# Shaping a minibinder against bacterial NIF3

The starting design was a 75-residue minibinder that laid three strands and a loop against its target, the bacterial NGG1p interacting factor NIF3. All structures and outcomes here were predicted by computation, and no binding was measured.

Target sequence: MAVISNGRNNAIPTYFYVPESHLDAVKHALFSIGAGRQGDYGETCWQTLGQGQFRPLAGANPAIGELGELTFVNEYKVEMLCSAELIHLAVQTLKEAHPYEEPAYAIIRLETY

Starting design: MTREELIEALAKLGFTPEEIEKVLKKLEEEGIDPEKIKKVLRYEGGNGDLYVYVYVYDETVQYPPPPYVSKKIKV

This is the structural model for those sequences.
């Protein structure tokens, strides 16, 4: 049985990565379904600008970069709390709003003490 | 998407007919062709202001792939 909650208000930490060009659109889509709420605070998140990298391998059809060459892109890591009730909708919302079909994200299981 | 599909997508997001007409008018004013719109998203800010994000195809943009840009429109 998975532990989904931290024991108070069922808030579950999540994070995802997103290009700056779509940062606000994706954050706001998640806020609109109720993610990022903690008591009387809304639209709550943490974001960190970072640099991602990837090397397109044989068989890739990259829209940016060259096959075999390391490519760097700036992206934000966005972290926000989401209630357990909303997690499935939040993942669906993220996938619908994100510019990538398969965005990088995580749902974090917490231990309750 | 076609104009009809765009209207349907906005209605599914909960925009009223009046709000949809405002969005369509602003898209025209900004020269945004509905056929180039892939996706629409609704955002209601904490102060009650209503926005729509449209993801518009722009073949000159290299990142992120696919080459859509996000444009924010205040309703």
């Amino acid at each position: 049985m998975a532990v989904i909650s931290n024991g108070r208000n069922n808030a579950i930490p999540t994070y995802f990565y997103v290009p700056e060009s779509h940062l606000d659109a994706v954050k706001h889509a998640l806020f609109s379904i109720g993610a990022g709420r903690q008591g009387d605070y809304g639209e709550t998140c943490w974001q960190t600008l970072g640099q991602g990298q990837f090397r397109p391998l044989a068989g890739a059809n990259p829209a940016i970069g060259e096959l075999g060459e390391l490519t760097f892109v700036n992206e934000y890591k966005v972290e926000m709390l989401c209630s357990a009730e909303l997690i499935h909708l939040a993942v669906q919302t993220l996938k619908e709003a994100h510019p990538y079909e398969e965005p990088a994200y995580a749902i974090i299981r917490l231990e309750t003490y | 998407m076609t104009r009809e599909e765009l209207i349907e997508a906005l209605a599914k997001l909960g925009f009223t007919p009046e709000e949809i007409e405002k969005v369509l008018k602003k898209l025209e004013e900004e020269g945004i062709d509905p056929e180039k719109i892939k996706k629409v998203l609704r955002y209601e800010g904490g102060n009650g202001d209503l926005y729509v994000y449209v993801y518009v195809y722009d073949e000159t943009v290299q990142y992120p792939p696919p080459p859509y840009v996000s444009k924010k429109i205040k309703v």

The binder's first two strands rested mainly on the target's helices, around Ala25, His28 and Ala97. Its loop reached a largely nonpolar target patch that included Pro19, Ile64, Pro99 and Tyr100, and its third strand passed target His22. Each trial mutated the best design so far, called the incumbent, and was compared with it.

## Trial 1: Position 55

Binder tyrosine 55, on the second strand, was changed to tryptophan. The tyrosine had lain against target His22, Ala25 and Ala97, hydrogen bonding to the Ala97 backbone.

The result was a large predicted loss, and the starting design stayed. The variant could not be placed reliably. Tryptophan may have been too bulky, and it lacks the hydroxyl that made the bond.

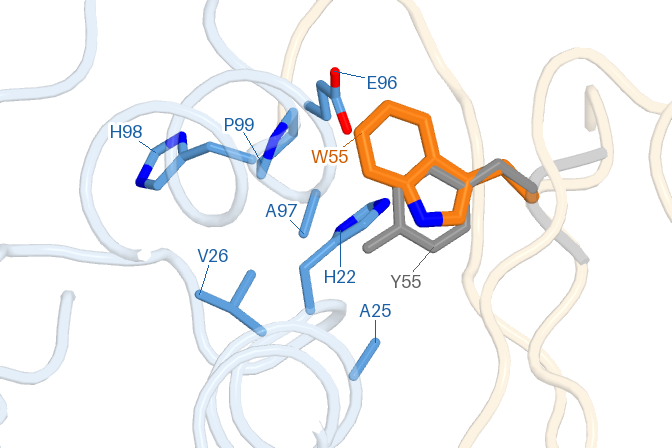
Tyrosine 55 (gray) to tryptophan (orange), with target residues including His22, Ala25 and Ala97 in blue. Here and below, any dashes link polar atoms that lie close in one sampled model; the description keeps to bonds found in a majority of the models.

## Trial 2: Position 41

On the binder's first strand, leucine 41, which touched target Ala97, was mutated to phenylalanine.

The mutation was predicted to be neutral and was not kept. The ring also met Ala97, while binder Lys39 lost its packing against target Glu96. The extra hydrophobic bulk apparently added little.

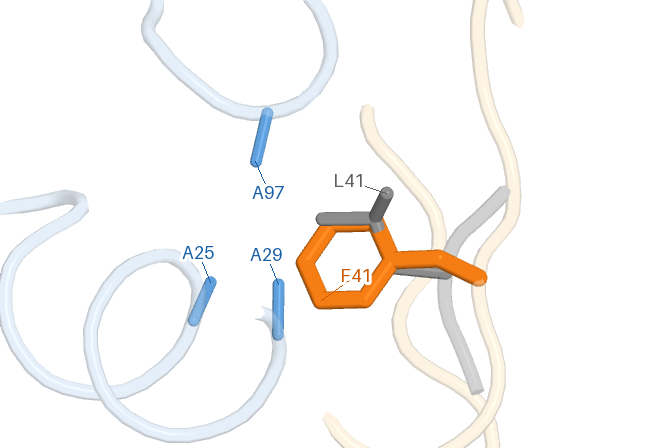
Leucine 41 to phenylalanine, beside target Ala25, Ala29 and Ala97.

## Trial 3: Positions 39 and 70

This trial changed binder lysine 39 to asparagine and serine 70 to asparagine. The lysine, on the first strand, had leaned on target Glu96 and hydrogen bonded to its backbone. The serine, on the third, had touched target His22.

The pair came out far behind in the prediction and was dropped. No dependable pose emerged. Asparagine may be too short to replace the lysine, but neither mutation was tested alone.

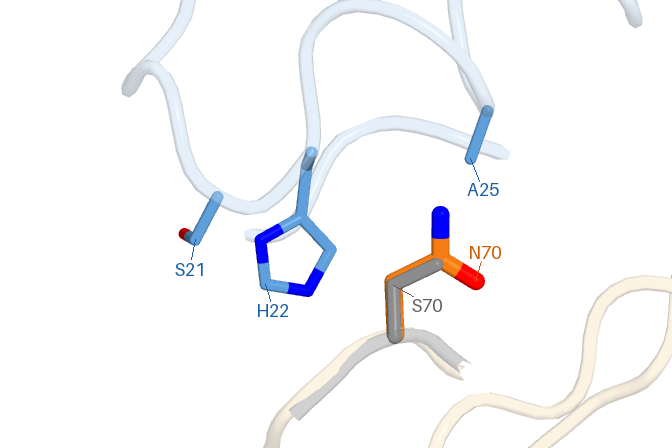
Serine 70 to asparagine, overlaid on the incumbent's pose near target Ser21, His22 and Ala25.

## Trial 4: Positions 63, 66 and 68

Three binder mutations came together: tyrosine 63 to histidine and proline 66 to methionine in the loop, and tyrosine 68 to glutamate on the third strand. Tyr63 had contacted target Pro19, Ile64 and Val73 and hydrogen bonded to Glu75 and Tyr100. Binder Pro66 and Tyr68 had only grazed target Pro99 and His22, respectively.

The combination was predicted to boost binding and became the incumbent. Binder His63 and Ser70 hydrogen bonded to target Ser21, and Met66 found no lasting partner. Binder Glu68 lay against target His22 and hydrogen bonded to it. These polar links plausibly outweighed the lost tyrosine contacts, though the credit cannot be divided.

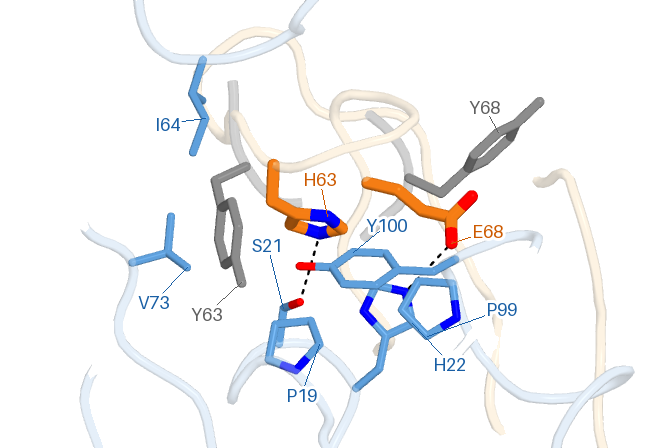
Tyrosine 63 to histidine and tyrosine 68 to glutamate, with target Pro19, Ser21, His22 and Tyr100.

## Trial 5: Position 68

Binder glutamate 68, the hydrogen-bonding partner of target His22, was changed to methionine.

The variant was expected to be a weaker binder, so glutamate stayed. Methionine touched target Pro99 instead, and the bond between the backbones of binder Ser70 and target Ser21 disappeared. A nonpolar side chain probably could not replace a carboxylate beside the histidine.

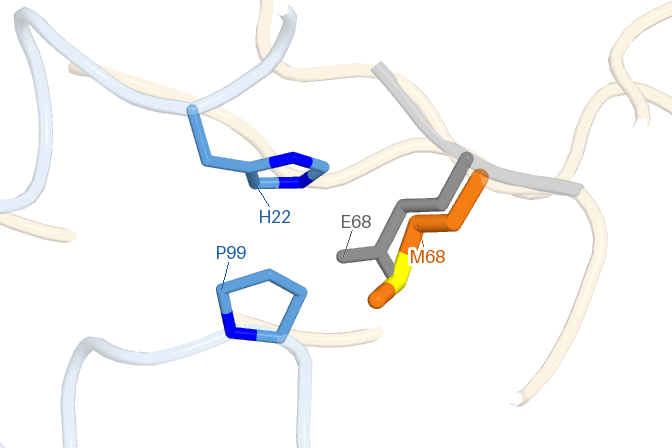
Glutamate 68 to methionine, with target His22 and Pro99.

## Trial 6: Positions 65 and 70

The binder mutations were proline 65 to glycine and serine 70 to threonine. The loop proline had rested on target Tyr100, while the serine had touched target His22 and hydrogen bonded to the Ser21 backbone.

Together they gave a predicted gain and were carried forward. Thr70 kept the serine's contacts and added target Ala25, while Gly65 only brushed the target. Binder His63 gained target Tyr100, and binder Met66 formed a backbone-to-backbone hydrogen bond with target Pro99. Threonine's methyl group may have filled a small gap, and glycine may have let the loop settle.

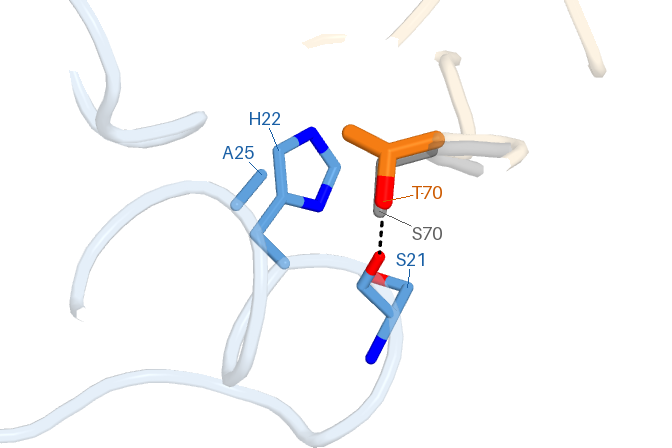
Serine 70 to threonine, beside target Ser21, His22 and Ala25.

## Trial 7: Positions 53, 55 and 68

This trial changed binder tyrosine 53 to leucine, tyrosine 55 to asparagine and glutamate 68 to aspartate. Tyr53, on the second strand, had covered target Asp24, Ala25 and His28, hydrogen bonding to the last. Binder Tyr55 and Glu68 had bonded to target Ala97 and His22, respectively.

The set was predicted to be strongly deleterious and was discarded. Its position on the target was uncertain. All three side chains became shorter and may have fallen out of reach of their partners.

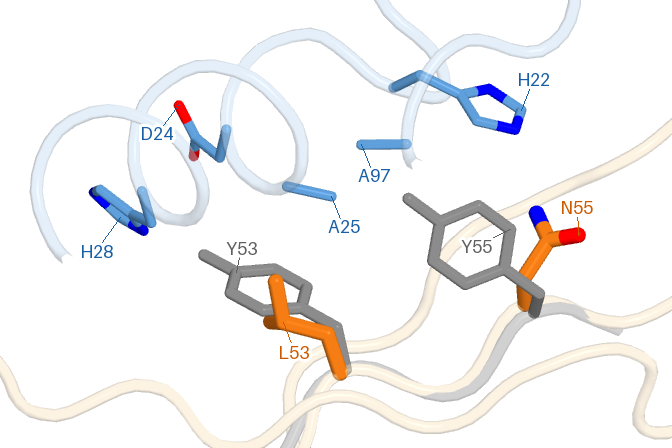
Tyrosine 53 to leucine and tyrosine 55 to asparagine, overlaid on the incumbent's pose near target Ala25, His28 and Ala97.

## Trial 8: Position 64

In the binder's loop, proline 64 was mutated to tyrosine. It had nestled among target Phe54, Ile64, Val73 and Tyr100.

This variant came out behind in the prediction and was set aside. The tyrosine hydrogen bonded to target Glu75 but lost Phe54, and target Pro99 lost its contact with binder His63 and its bond to Met66. The compact, rigid proline probably held the loop in a better-fitting shape.

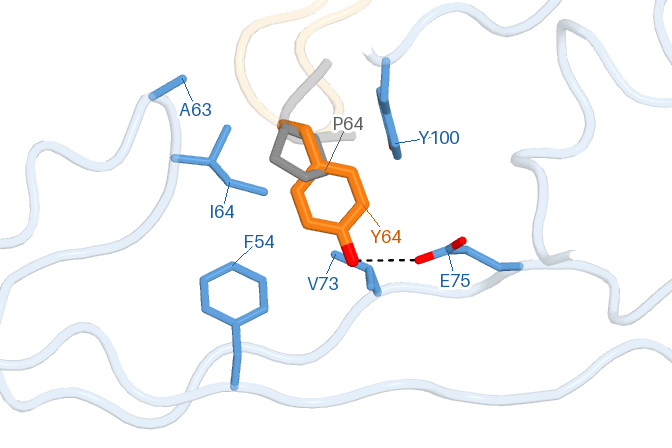
Proline 64 to tyrosine, among target Phe54, Ile64, Val73, Glu75 and Tyr100.

## Trial 9: Positions 55, 65 and 68

Binder tyrosine 55 went to phenylalanine, glycine 65 to proline and glutamate 68 to tyrosine. The original tyrosine and glutamate had hydrogen bonded to target Ala97 and His22, and the glycine had skimmed target Pro99 and Tyr100.

A large predicted loss left the incumbent in place. No trustworthy arrangement was found. Removing the hydroxyl and the carboxylate may have cost their bonds, though the stiffer loop could also have contributed.

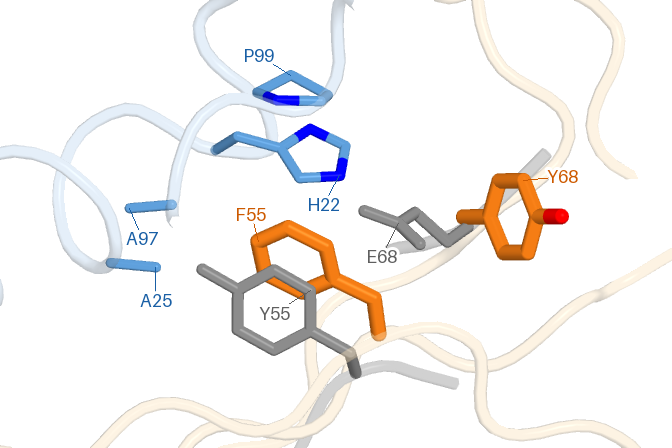
Tyrosine 55 to phenylalanine and glutamate 68 to tyrosine, with target His22, Ala25, Ala97 and Pro99.

## Trial 10: Position 43

Binder tyrosine 43, on the first strand, was changed to histidine. It had lain against target His28 and Glu43, hydrogen bonding to the glutamate.

The mutation was predicted to diminish binding and was not adopted. Histidine still touched target His28 and bonded to both Ser32 and Glu43, but no longer packed against Glu43. Binder Lys72 gained a salt bridge to target Asp24. The larger ring's packing seems to have mattered more than the added polar contacts.

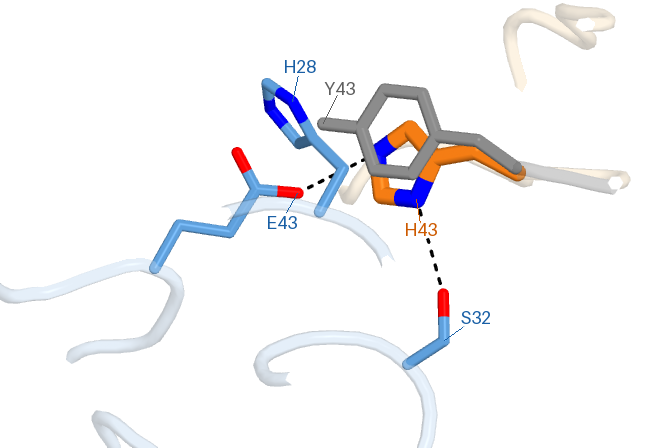
Tyrosine 43 to histidine, with target His28, Ser32 and Glu43.

## Trial 11: Positions 42 and 65

This trial changed binder arginine 42 to glutamine and glycine 65 to tyrosine. Both had made only glancing contact, the first-strand arginine with target Ser32 and the glycine with target Pro99 and Tyr100.

The pair was predicted to be deleterious and was dropped. Gln42 remained marginal. Tyr65 met target Tyr100, but binder His63 lost target Pro19, Pro99 and Tyr100, suggesting that the new ring displaced its neighbor.

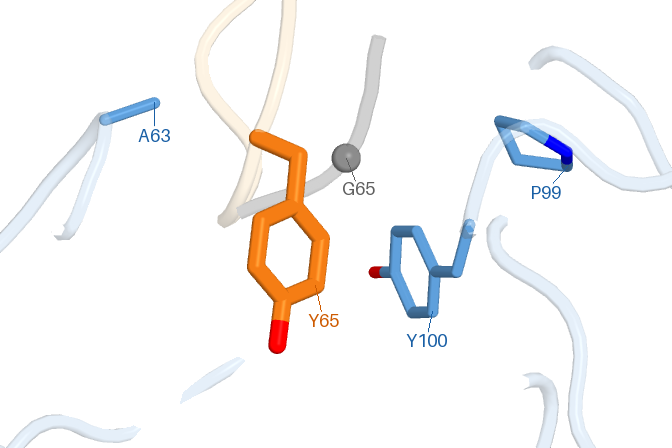
Glycine 65 to tyrosine, near target Ala63, Pro99 and Tyr100.

## Trial 12: Position 70

Binder threonine 70 was mutated to tryptophan. It had hydrogen bonded to the backbone of target Ser21 and touched His22 and Ala25.

The outcome was a predicted loss, and threonine was retained. Tryptophan gave up Ser21 and bonded to the backbone of target Ala97, while binder Tyr55 lost target His22 and Ala25. The large ring probably competed for the tyrosine's space.

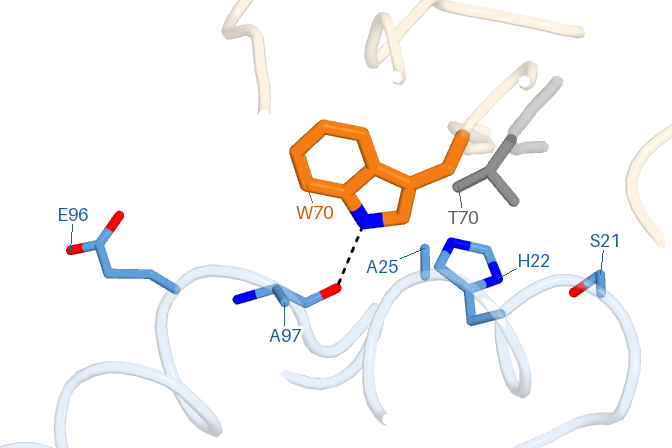
Threonine 70 to tryptophan, with target Ser21, His22, Ala25 and Ala97.

## Trial 13: Positions 64 and 68

Binder proline 64 went to tyrosine and glutamate 68 to glutamine. The proline had occupied the nonpolar patch around target Ile64, and the glutamate had bonded to target His22.

The variant was expected to bind more weakly and was not kept. Gln68 preserved the bond, but Tyr64 hardly reached the target, and binder His63 and Met66 again loosened their hold on target Pro99. Given trial 8, the proline's removal was the likelier cause.

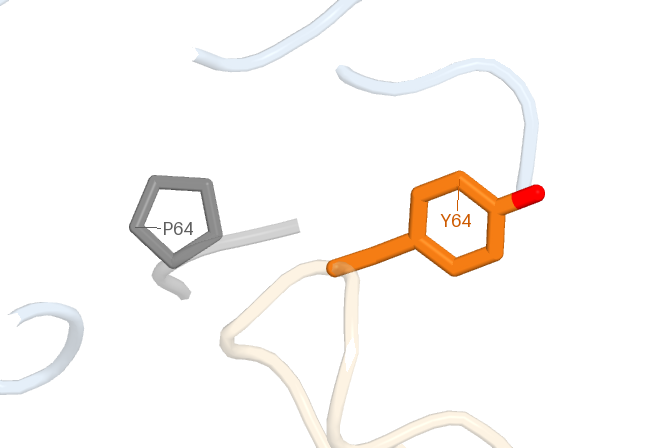
Proline 64 to tyrosine, with the old binder overlaid on the new pose and no target residue near enough to draw.

## Trial 14: Positions 55, 68 and 71

The binder mutations were tyrosine 55 to glutamate, glutamate 68 to tyrosine and lysine 71 to valine. Tyr55 and Glu68 had hydrogen bonded to target Ala97 and His22, whereas the third-strand lysine had no consistent contact.

This design fell far behind in the prediction, and the incumbent stood. Glu55 bonded to target His22 but lost Ala25 and Ala97. Binder Tyr68 made only faint contact, and Val71 nothing steady. A charged group probably suited the two alanines poorly, although its effect was not isolated.

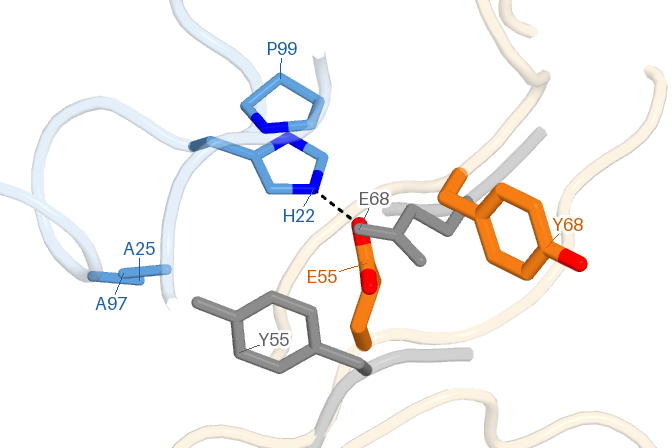
Tyrosine 55 to glutamate and glutamate 68 to tyrosine, with target His22, Ala25, Ala97 and Pro99.

## Trial 15: Position 66

In the binder's loop, methionine 66 was changed to lysine. It had rested against target Pro99, their backbones joined by a hydrogen bond.

The mutation was predicted to be beneficial and joined the incumbent. Lysine made the same contacts, so these do not explain the gain.

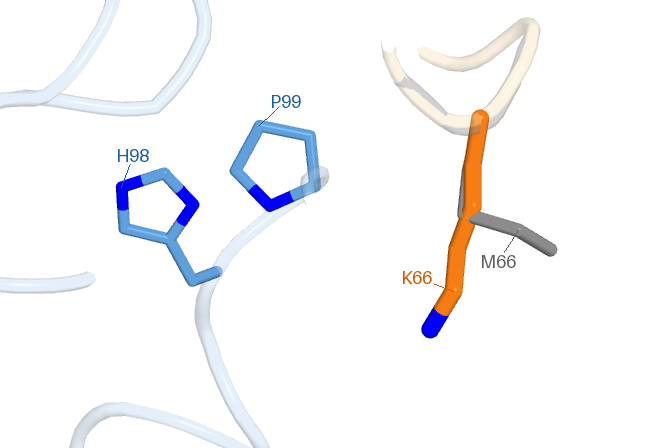
Methionine 66 to lysine, beside target His98 and Pro99.

## Trial 16: Position 55

Binder tyrosine 55, still spanning target His22, Ala25 and Ala97, was mutated to proline.

The change was predicted to diminish binding sharply and was rejected. The complex could not be modelled with confidence. Proline removes both the aromatic ring and a backbone hydrogen bond donor, so it may have damaged the binder's sheet as well as the interface.

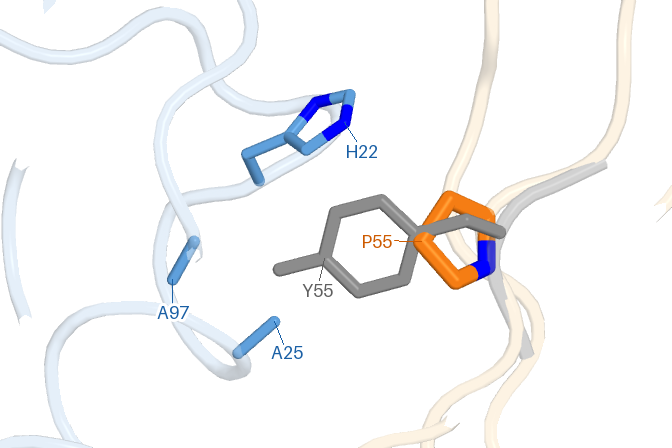
Tyrosine 55 to proline, with target His22, Ala25 and Ala97.

## Trial 17: Positions 43, 53 and 61

This trial changed binder tyrosine 43 to leucine, tyrosine 53 to leucine and valine 61 to glycine. Both tyrosines had touched target His28, hydrogen bonding to target Glu43 and His28, respectively. The loop valine had just brushed target Ala63 and Ile64.

The predicted loss was large, and none was kept. No reliable pose was obtained. Leucine offers neither a flat ring nor a polar group, which may explain the result, though no single mutation can be blamed.

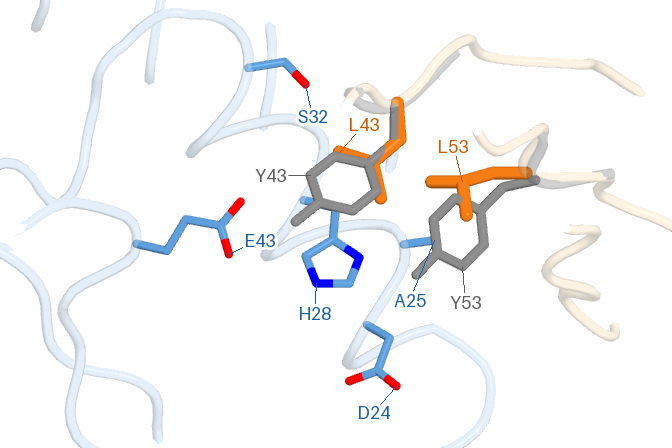
Tyrosine 43 to leucine and tyrosine 53 to leucine, overlaid on the incumbent's pose near target Asp24, His28 and Glu43.

## Trial 18: Position 53

Binder tyrosine 53 was changed to histidine. It had covered target Asp24, Ala25 and His28, with a hydrogen bond to His28.

The variant came out ahead in the prediction and became the incumbent. Histidine kept those contacts, binder Tyr43 reached target Phe31, and binder Lys72 formed a salt bridge with target Asp24. The smaller polar ring may have let its neighbors approach more closely.

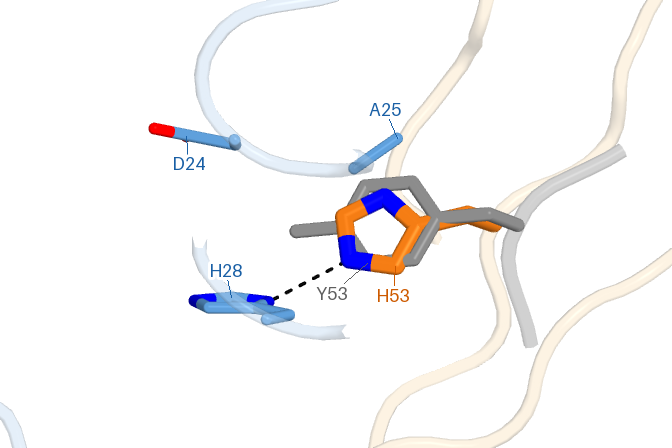
Tyrosine 53 to histidine, against target Asp24, Ala25 and His28.

## Trial 19: Positions 39 and 68

Binder lysine 39 went to valine and glutamate 68 to arginine. They had hydrogen bonded to the backbone of target Glu96 and to target His22, respectively.

The variant was expected to be a much weaker binder and was discarded. Its placement was unresolved. Valine's side chain cannot hydrogen bond and arginine reverses the glutamate's charge, so either could have been responsible.

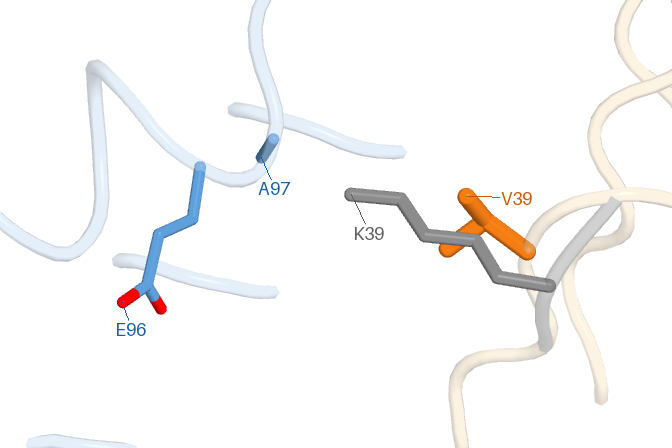
Lysine 39 to valine, overlaid on the incumbent's pose near target Glu96 and Ala97.

## The final design and what the target favors

The best design came from trial 18 and finished far ahead of the start in the prediction, with a confidently modelled interface. Its net mutations were tyrosine 53 to histidine, tyrosine 63 to histidine, proline 65 to glycine, proline 66 to lysine, tyrosine 68 to glutamate and serine 70 to threonine.

Final design: MTREELIEALAKLGFTPEEIEKVLKKLEEEGIDPEKIKKVLRYEGGNGDLYVHVYVYDETVQHPGKPEVTKKIKV

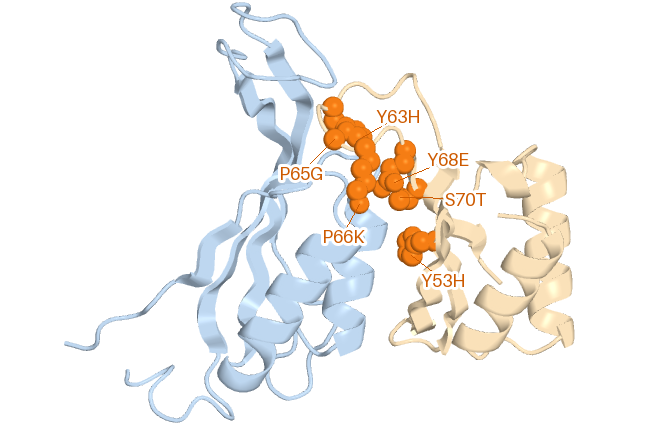
The final complex, with the target pale blue, the binder pale orange and side chains that differ from the start as orange spheres.

Against the target's helices, the predictions favor rings that can also hydrogen bond: binder Tyr55 at target Ala25 and Ala97, binder His53 at target His28, and binder Tyr43 at target His28 and Glu43. Along the third strand, they favor a hydrogen bond acceptor such as Glu68 facing target His22, and a small residue such as Thr70 beside target Ser21. Binder Lys39 and Lys72 add polar links to target Glu96 and Asp24, though neither was tested alone.

In the binder's loop, the predictions favor a compact Pro64 on the nonpolar patch and Lys66 with its backbone bonded to target Pro99. Binder His63 and Gly65 fit this arrangement, but both arrived with other mutations.

The predictions argue against bulky rings at binder positions 64 and 70, and perhaps 65, and against giving up the hydrogen bond at 68. Above all, they favor keeping binder Tyr55, since every variant that replaced it suffered a large predicted loss.